User: A methionine in a target loop lies among hydrophobic side chains from two binder helices. The target is an RRM domain of Kluyveromyces lactis Multiple RNA-binding domain-containing protein 1, and the binder is a 64-residue minibinder.

Target: VSIFIKNLNFSTTSQQLTEKFKPFNGFVVAQVKTKPDPKQPGKTLSMGFGFAEFKTKEQANAVISAMEGTILDGHKLQLKLSHR

Starting binder: SEEVERRLLILDELGPIARRKSARARRYYRRLRRIARENPEAFHEGMNDLAEMIYVGDDEEEED

What surrounds that methionine?

Expert: Near target M47 are L45, the aromatic F4, F49 and F51, and the lysines K6, K35 and K80. Binder helices 1 and 3 cover this surface. All structures and outcomes here are computed, not measured.

User: Binder E13 forms a salt bridge with target K35 and touches target M47, while binder H44 meets target N7 and the L8 backbone. Is E13->M/H44->G better, worse or a tie?

Expert: Predicted worse. No reliable pose emerges, so neither change can be singled out.

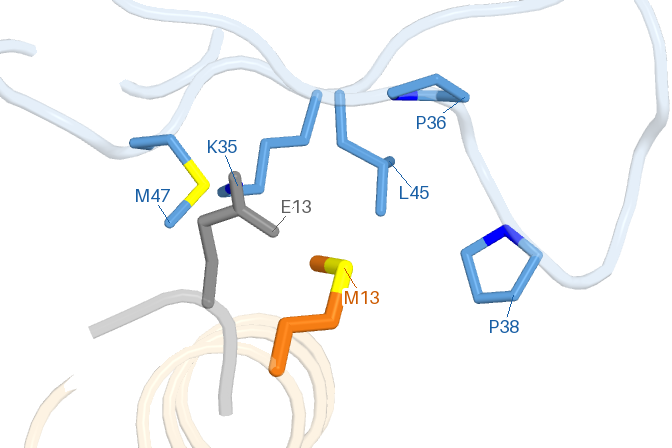
E13->M near target K35 and M47, with the old side chain gray, the new one orange and target residues blue. The close-ups each come from a single predicted structure, whose polar contacts are dashed; only those that persist from model to model count as bonds in the text.

User: Binder E52 rests on target F4 and pairs with K6 and K80. Which way, if any, does E13->I/E52->Q move binding?

Expert: Downward, as predicted. I13 touches target K35 and M47, and Q52 hydrogen-bonds to target K6. Both positions lose their salt bridges and some neighboring contacts go, which may explain it.

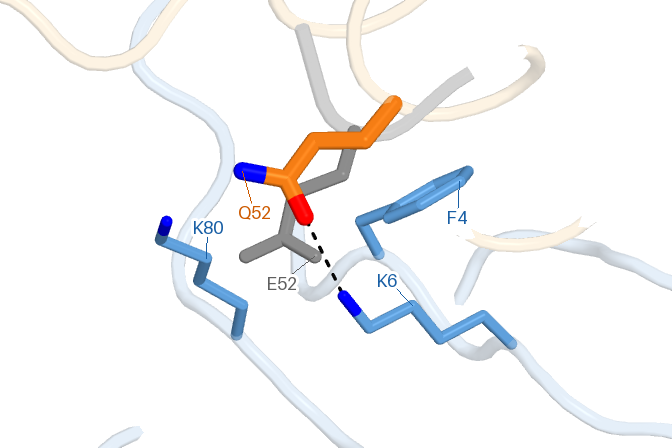
E52->Q beside target F4, K6 and K80.

User: Binder I10 touches target L45 and M47, D49 pairs with target K6, and L32 in helix 2 has no steady contact. What does I10->L/L32->T/D49->N do to the interaction?

Expert: The modelled interaction holds. L10 keeps those partners and adds target K35, and N49 hydrogen-bonds to target K6. They seem adequate substitutes, but are not carried forward.

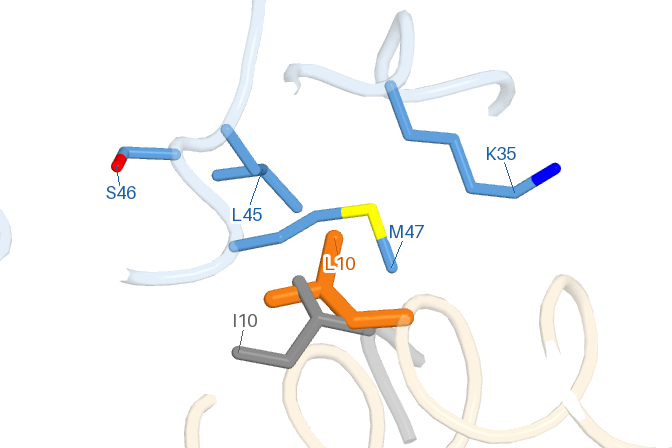
I10->L among target K35, L45 and M47.

User: Binder L9 touches target K35 and P38, N48 meets target K6 and the N7 backbone, and Y55 lies against target F4, F49 and F51. How would you tag L9->I/N48->V/Y55->F?

Expert: Far worse in the prediction, with no dependable pose. Valine lacks asparagine's hydrogen-bonding amide, one possible cause among three changes.

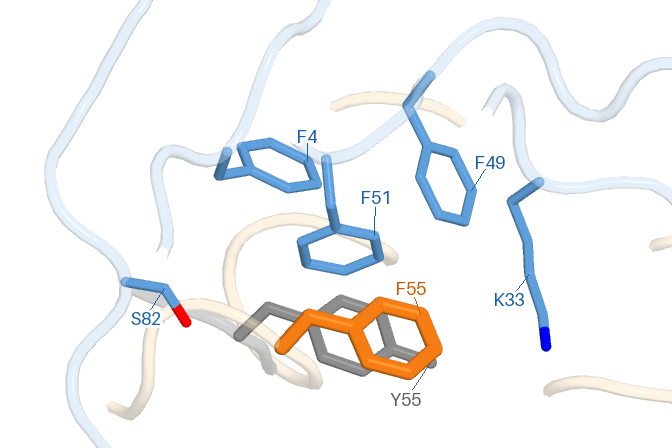
Y55->F against target F4, F49 and F51.

User: Binder V56 touches target F4 and K80, near where N48 and E52 meet target K6. Where does N48->R/E52->Y/V56->F send binding?

Expert: Predicted binding falls, and the placement is uncertain. Larger side chains may crowd the surface, and the added net positive charge may suit its lysines poorly.

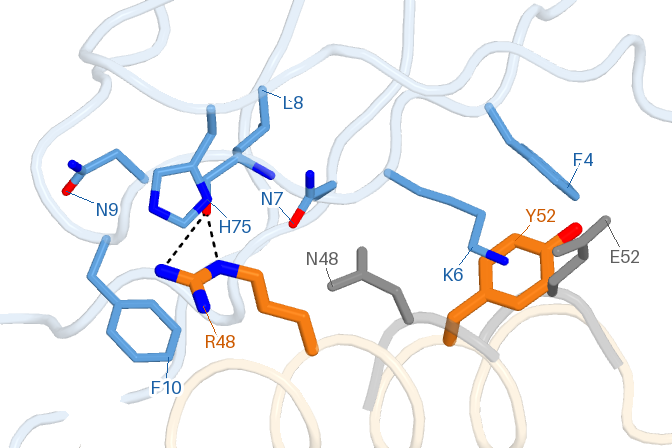
N48->R/E52->Y near target F4, K6 and N7.

User: Binder L14 sits against target M47 and F49, next to E13 and its bridge to target K35. What is the effect of E13->M/L14->V?

Expert: It is expected to loosen the interaction. No pose is trustworthy, but valine is shorter and less suited to helices than leucine, which could contribute.

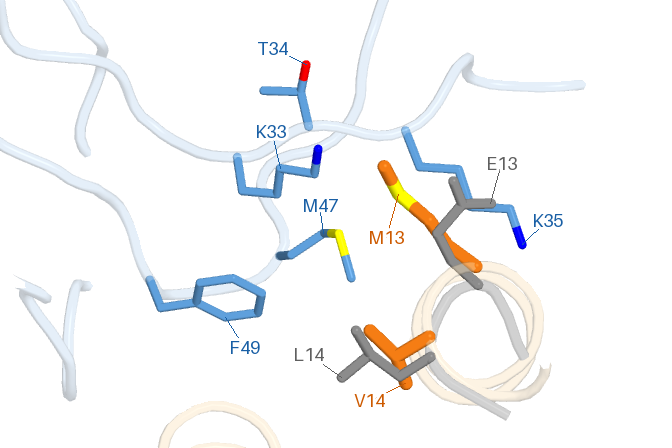
E13->M/L14->V beside target K35, M47 and F49.

User: Binder L14 and Y55 both touch target F49. Better, worse or tie for L14->Y/Y55->F?

Expert: Worse, as computed, with contacts unresolved. Tyrosine may be too bulky at 14, or the hydroxyl at 55 may matter.

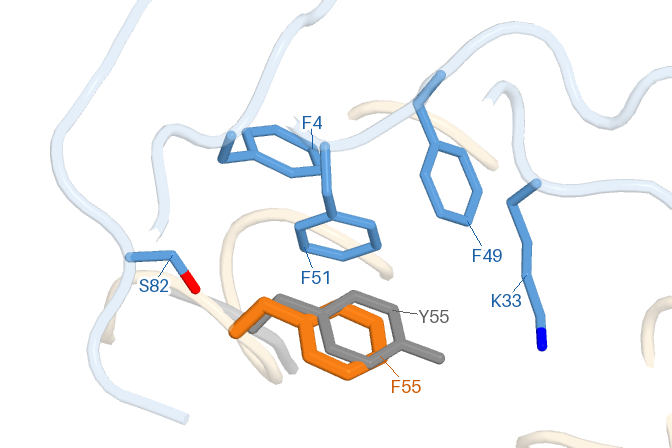
Y55->F with target F4, F49, F51 and S82.

User: Binder R6 leans on target L45, and L9 on target K35 and P38. Does R6->Y/L9->F shift binding?

Expert: Predicted binding stays put. Y6 adds a hydrogen bond to the target S46 backbone, and F9 reaches target L45. This edge apparently accepts rings without rewarding them, and the start remains the best design so far.

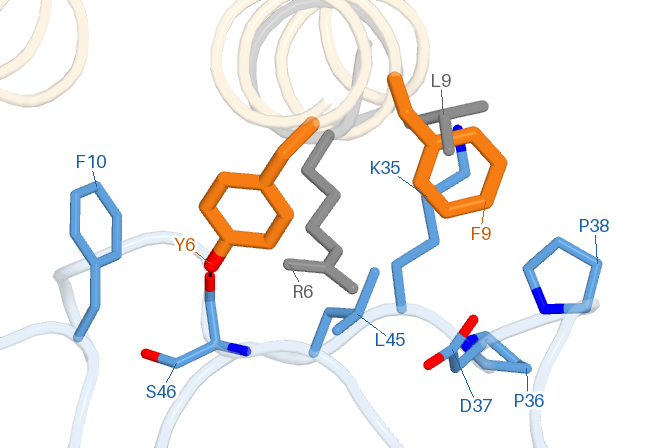
R6->Y/L9->F near target K35, P38, L45 and S46.

User: L9->F/H44->T/N48->V alters that same leucine and the binder residues that hydrogen-bond to the target backbone at L8 and N7. What happens to the interaction?

Expert: It loosens greatly in the model, leaving no reliable pose. Since F9 is tolerated alongside Y6, suspicion falls on helix 3, where β-branched residues could cost hydrogen bonds and helical stability.

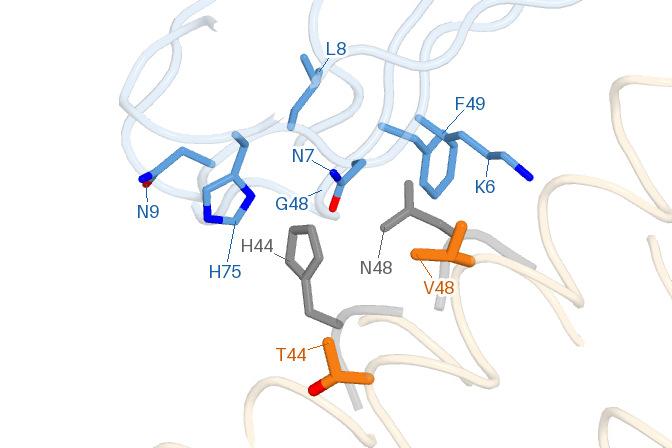
H44->T/N48->V near target K6, N7 and L8.

User: Binder R6 touches target L45, binder M47 meets target M47, and Y55 covers the target's aromatic patch. Your tag for R6->Y/M47->R/Y55->M?

Expert: Predicted worse, with no clear placement. A charge against the target methionine, or the loss of the ring at 55, could be responsible.

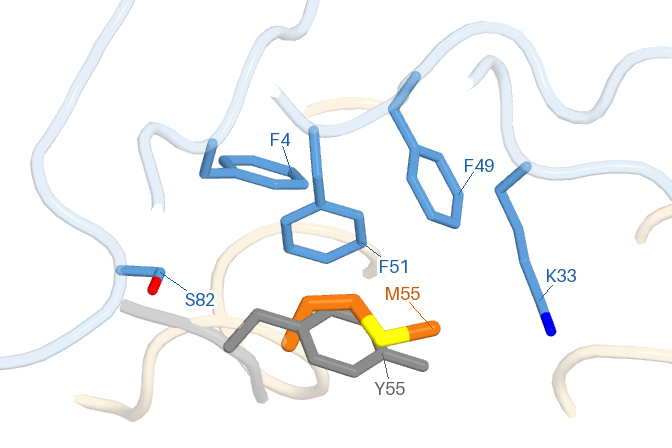
Y55->M by target F4, F49 and F51.

User: Binder E5 pairs with target K39, I17 has no steady contact, and A51 touches target F4 and F49. In what direction does E5->Y/I17->L/A51->G take binding?

Expert: Upward, by prediction, making this the best design so far. Y5 lies along target K39, G51 only grazes the two rings, and binder F43 gains contact with target F10. Helix 3 may settle differently, though no single change can take the credit.

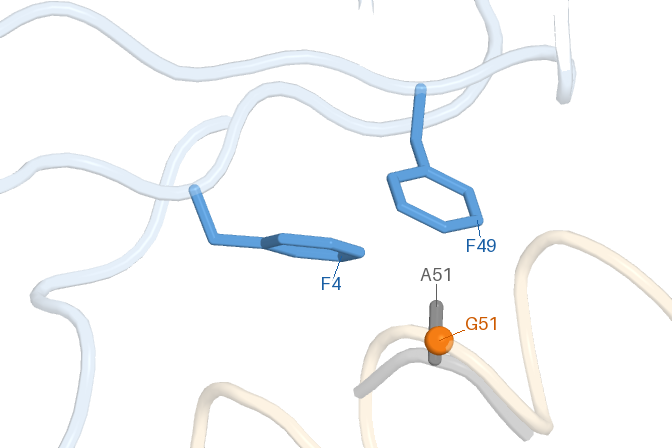
A51->G beside target F4 and F49.

User: In that design, binder E2 pairs with target K39, while L11 lacks a steady partner. What does E2->A/L11->A do?

Expert: It tightens the predicted interaction, and both changes carry forward. Neither alanine steadily touches the target, so the contacts don't explain the gain.

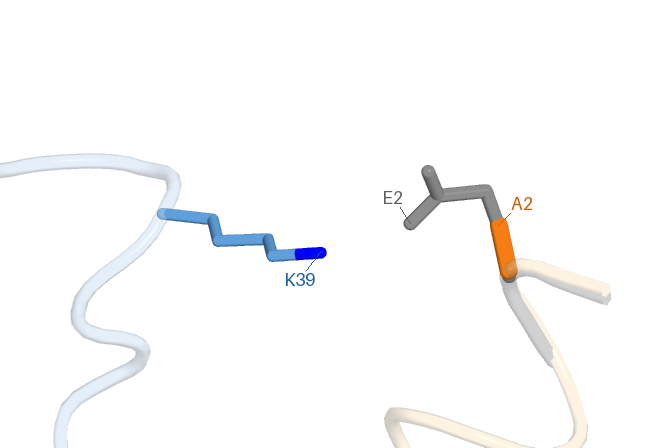
E2->A near target K39.

User: Binder Y5 touches target K39, and H44 now meets target N7, F10 and the L8 backbone. How does Y5->E/H44->Q compare with the best design so far?

Expert: A computed tie, so neither is kept. E5 regains its bridge to target K39, while Q44 loses the backbone bond and binder D49 its bridge to target K6. Gains and losses may cancel.

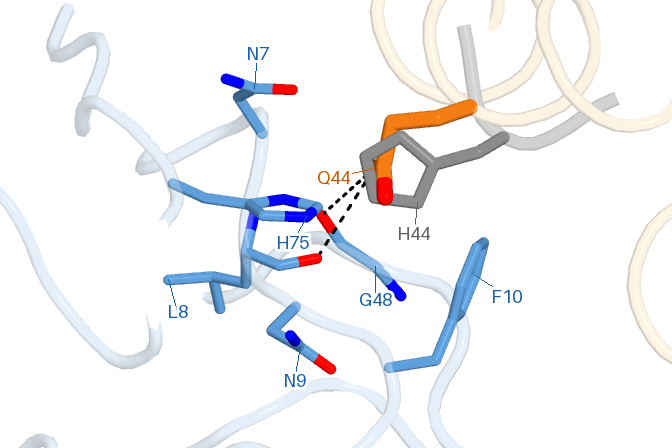
H44->Q near target N7, L8 and F10.

User: Binder R6 rests on target L45, and G57, in a loop, brushes target H83. Does R6->W/G57->T move binding either way?

Expert: Neither way in the model, so the design is unchanged. W6 adds target F10 and T57 still only skims target H83. Lost contacts from binder N48 and E52 may offset the addition.

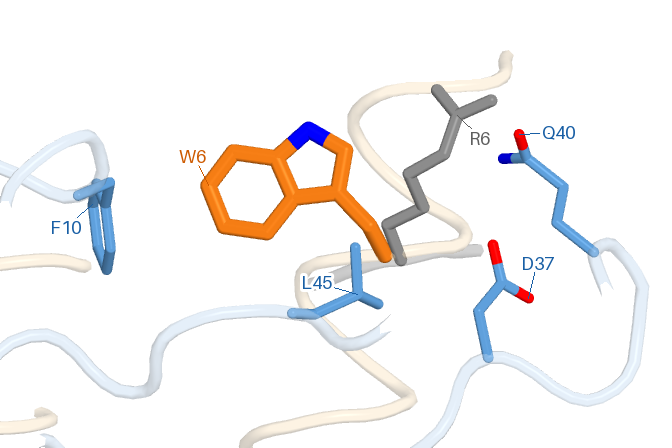
R6->W near target F10 and L45.

User: Binder L9 and I10 both touch target L45, with I10 also on target F10 and M47. V56 meets target F4 and K80, and its backbone bonds to target H83. What does L9->I/I10->A/V56->P do to the interaction?

Expert: It is predicted to loosen sharply, with no dependable pose. Alanine may leave a hydrophobic gap, and proline may distort the end of helix 3.

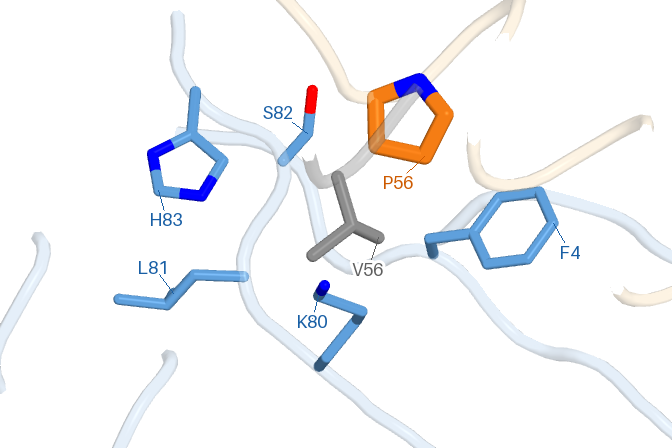
V56->P near target F4, K80 and H83.

User: Binder E13 still bridges to target K35, and L14 touches target M47 and F49. Better, worse or tie for E13->D/L14->K?

Expert: Far worse, as modelled, and the new contacts are uncertain. Lysine probably fits that nonpolar patch poorly, and aspartate may weaken the helix.

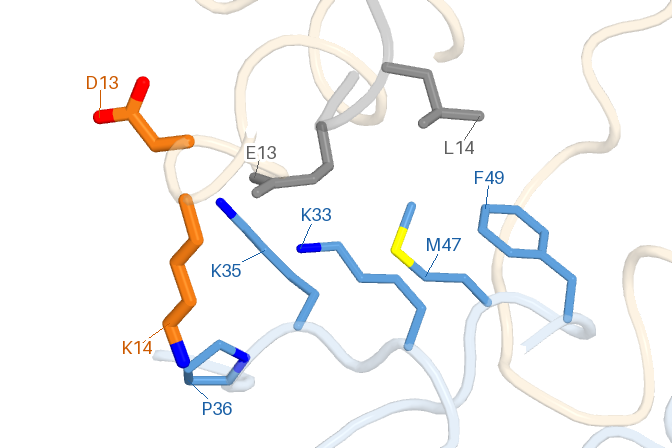
E13->D/L14->K laid onto the earlier design's pose, near target K35, M47 and F49.

User: Binder E13 also touches target M47, whereas E60, in a loop, has no steady contact. Which way does E13->A/E60->P move binding?

Expert: Upward in the prediction, and both are kept. A13 retains target M47 while giving up K35, and P60 makes no steady contact. The salt bridge appears dispensable. Alanine may favor the helix, but its effect isn't separated from proline's.

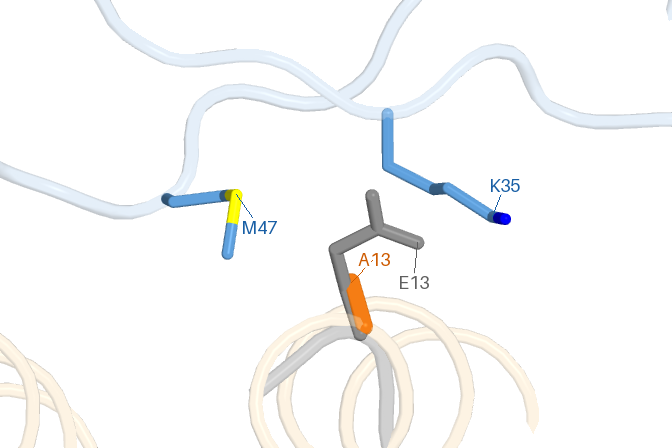
E13->A beside target K35 and M47.

User: Which design is best overall?

Expert: The one carrying E2->A/E5->Y/L11->A/E13->A/I17->L/A51->G/E60->P. It is predicted to be far better than the start, with a confidently modelled interface.

Final binder: SAEVYRRLLIADALGPLARRKSARARRYYRRLRRIARENPEAFHEGMNDLGEMIYVGDDPEEED

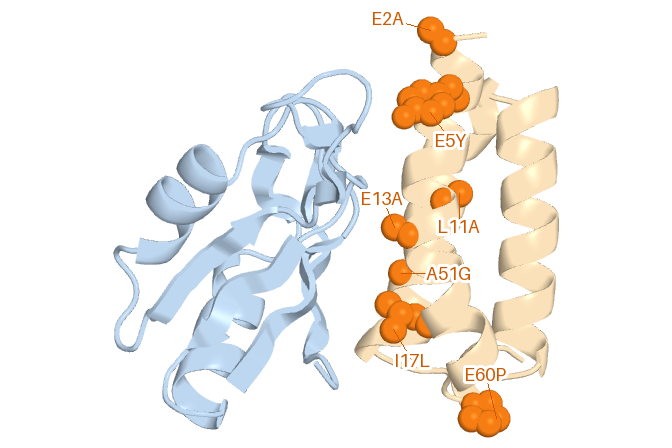
The final complex, with the target pale blue, the binder pale orange and side chains that differ from the start as orange spheres.

User: What does this target want from a binder?

Expert: The predictions favor nonpolar side chains around target L45 and M47, supplied by binder L9, I10, L14 and M47, with binder Y55 and V56 over the aromatic patch. They also favor hydrogen-bonding residues at binder 44 and 48, and an acid at 52 facing target K6 and K80. Small residues at binder 13 and 51 accompany gains, while rings at 6 and 9 bring no clear benefit.

They disfavor charge at binder 14 or 47, valine at 48, alanine at 10, proline at 56 and replacing Y55. Every candidate combines changes, so each of these preferences is an inference.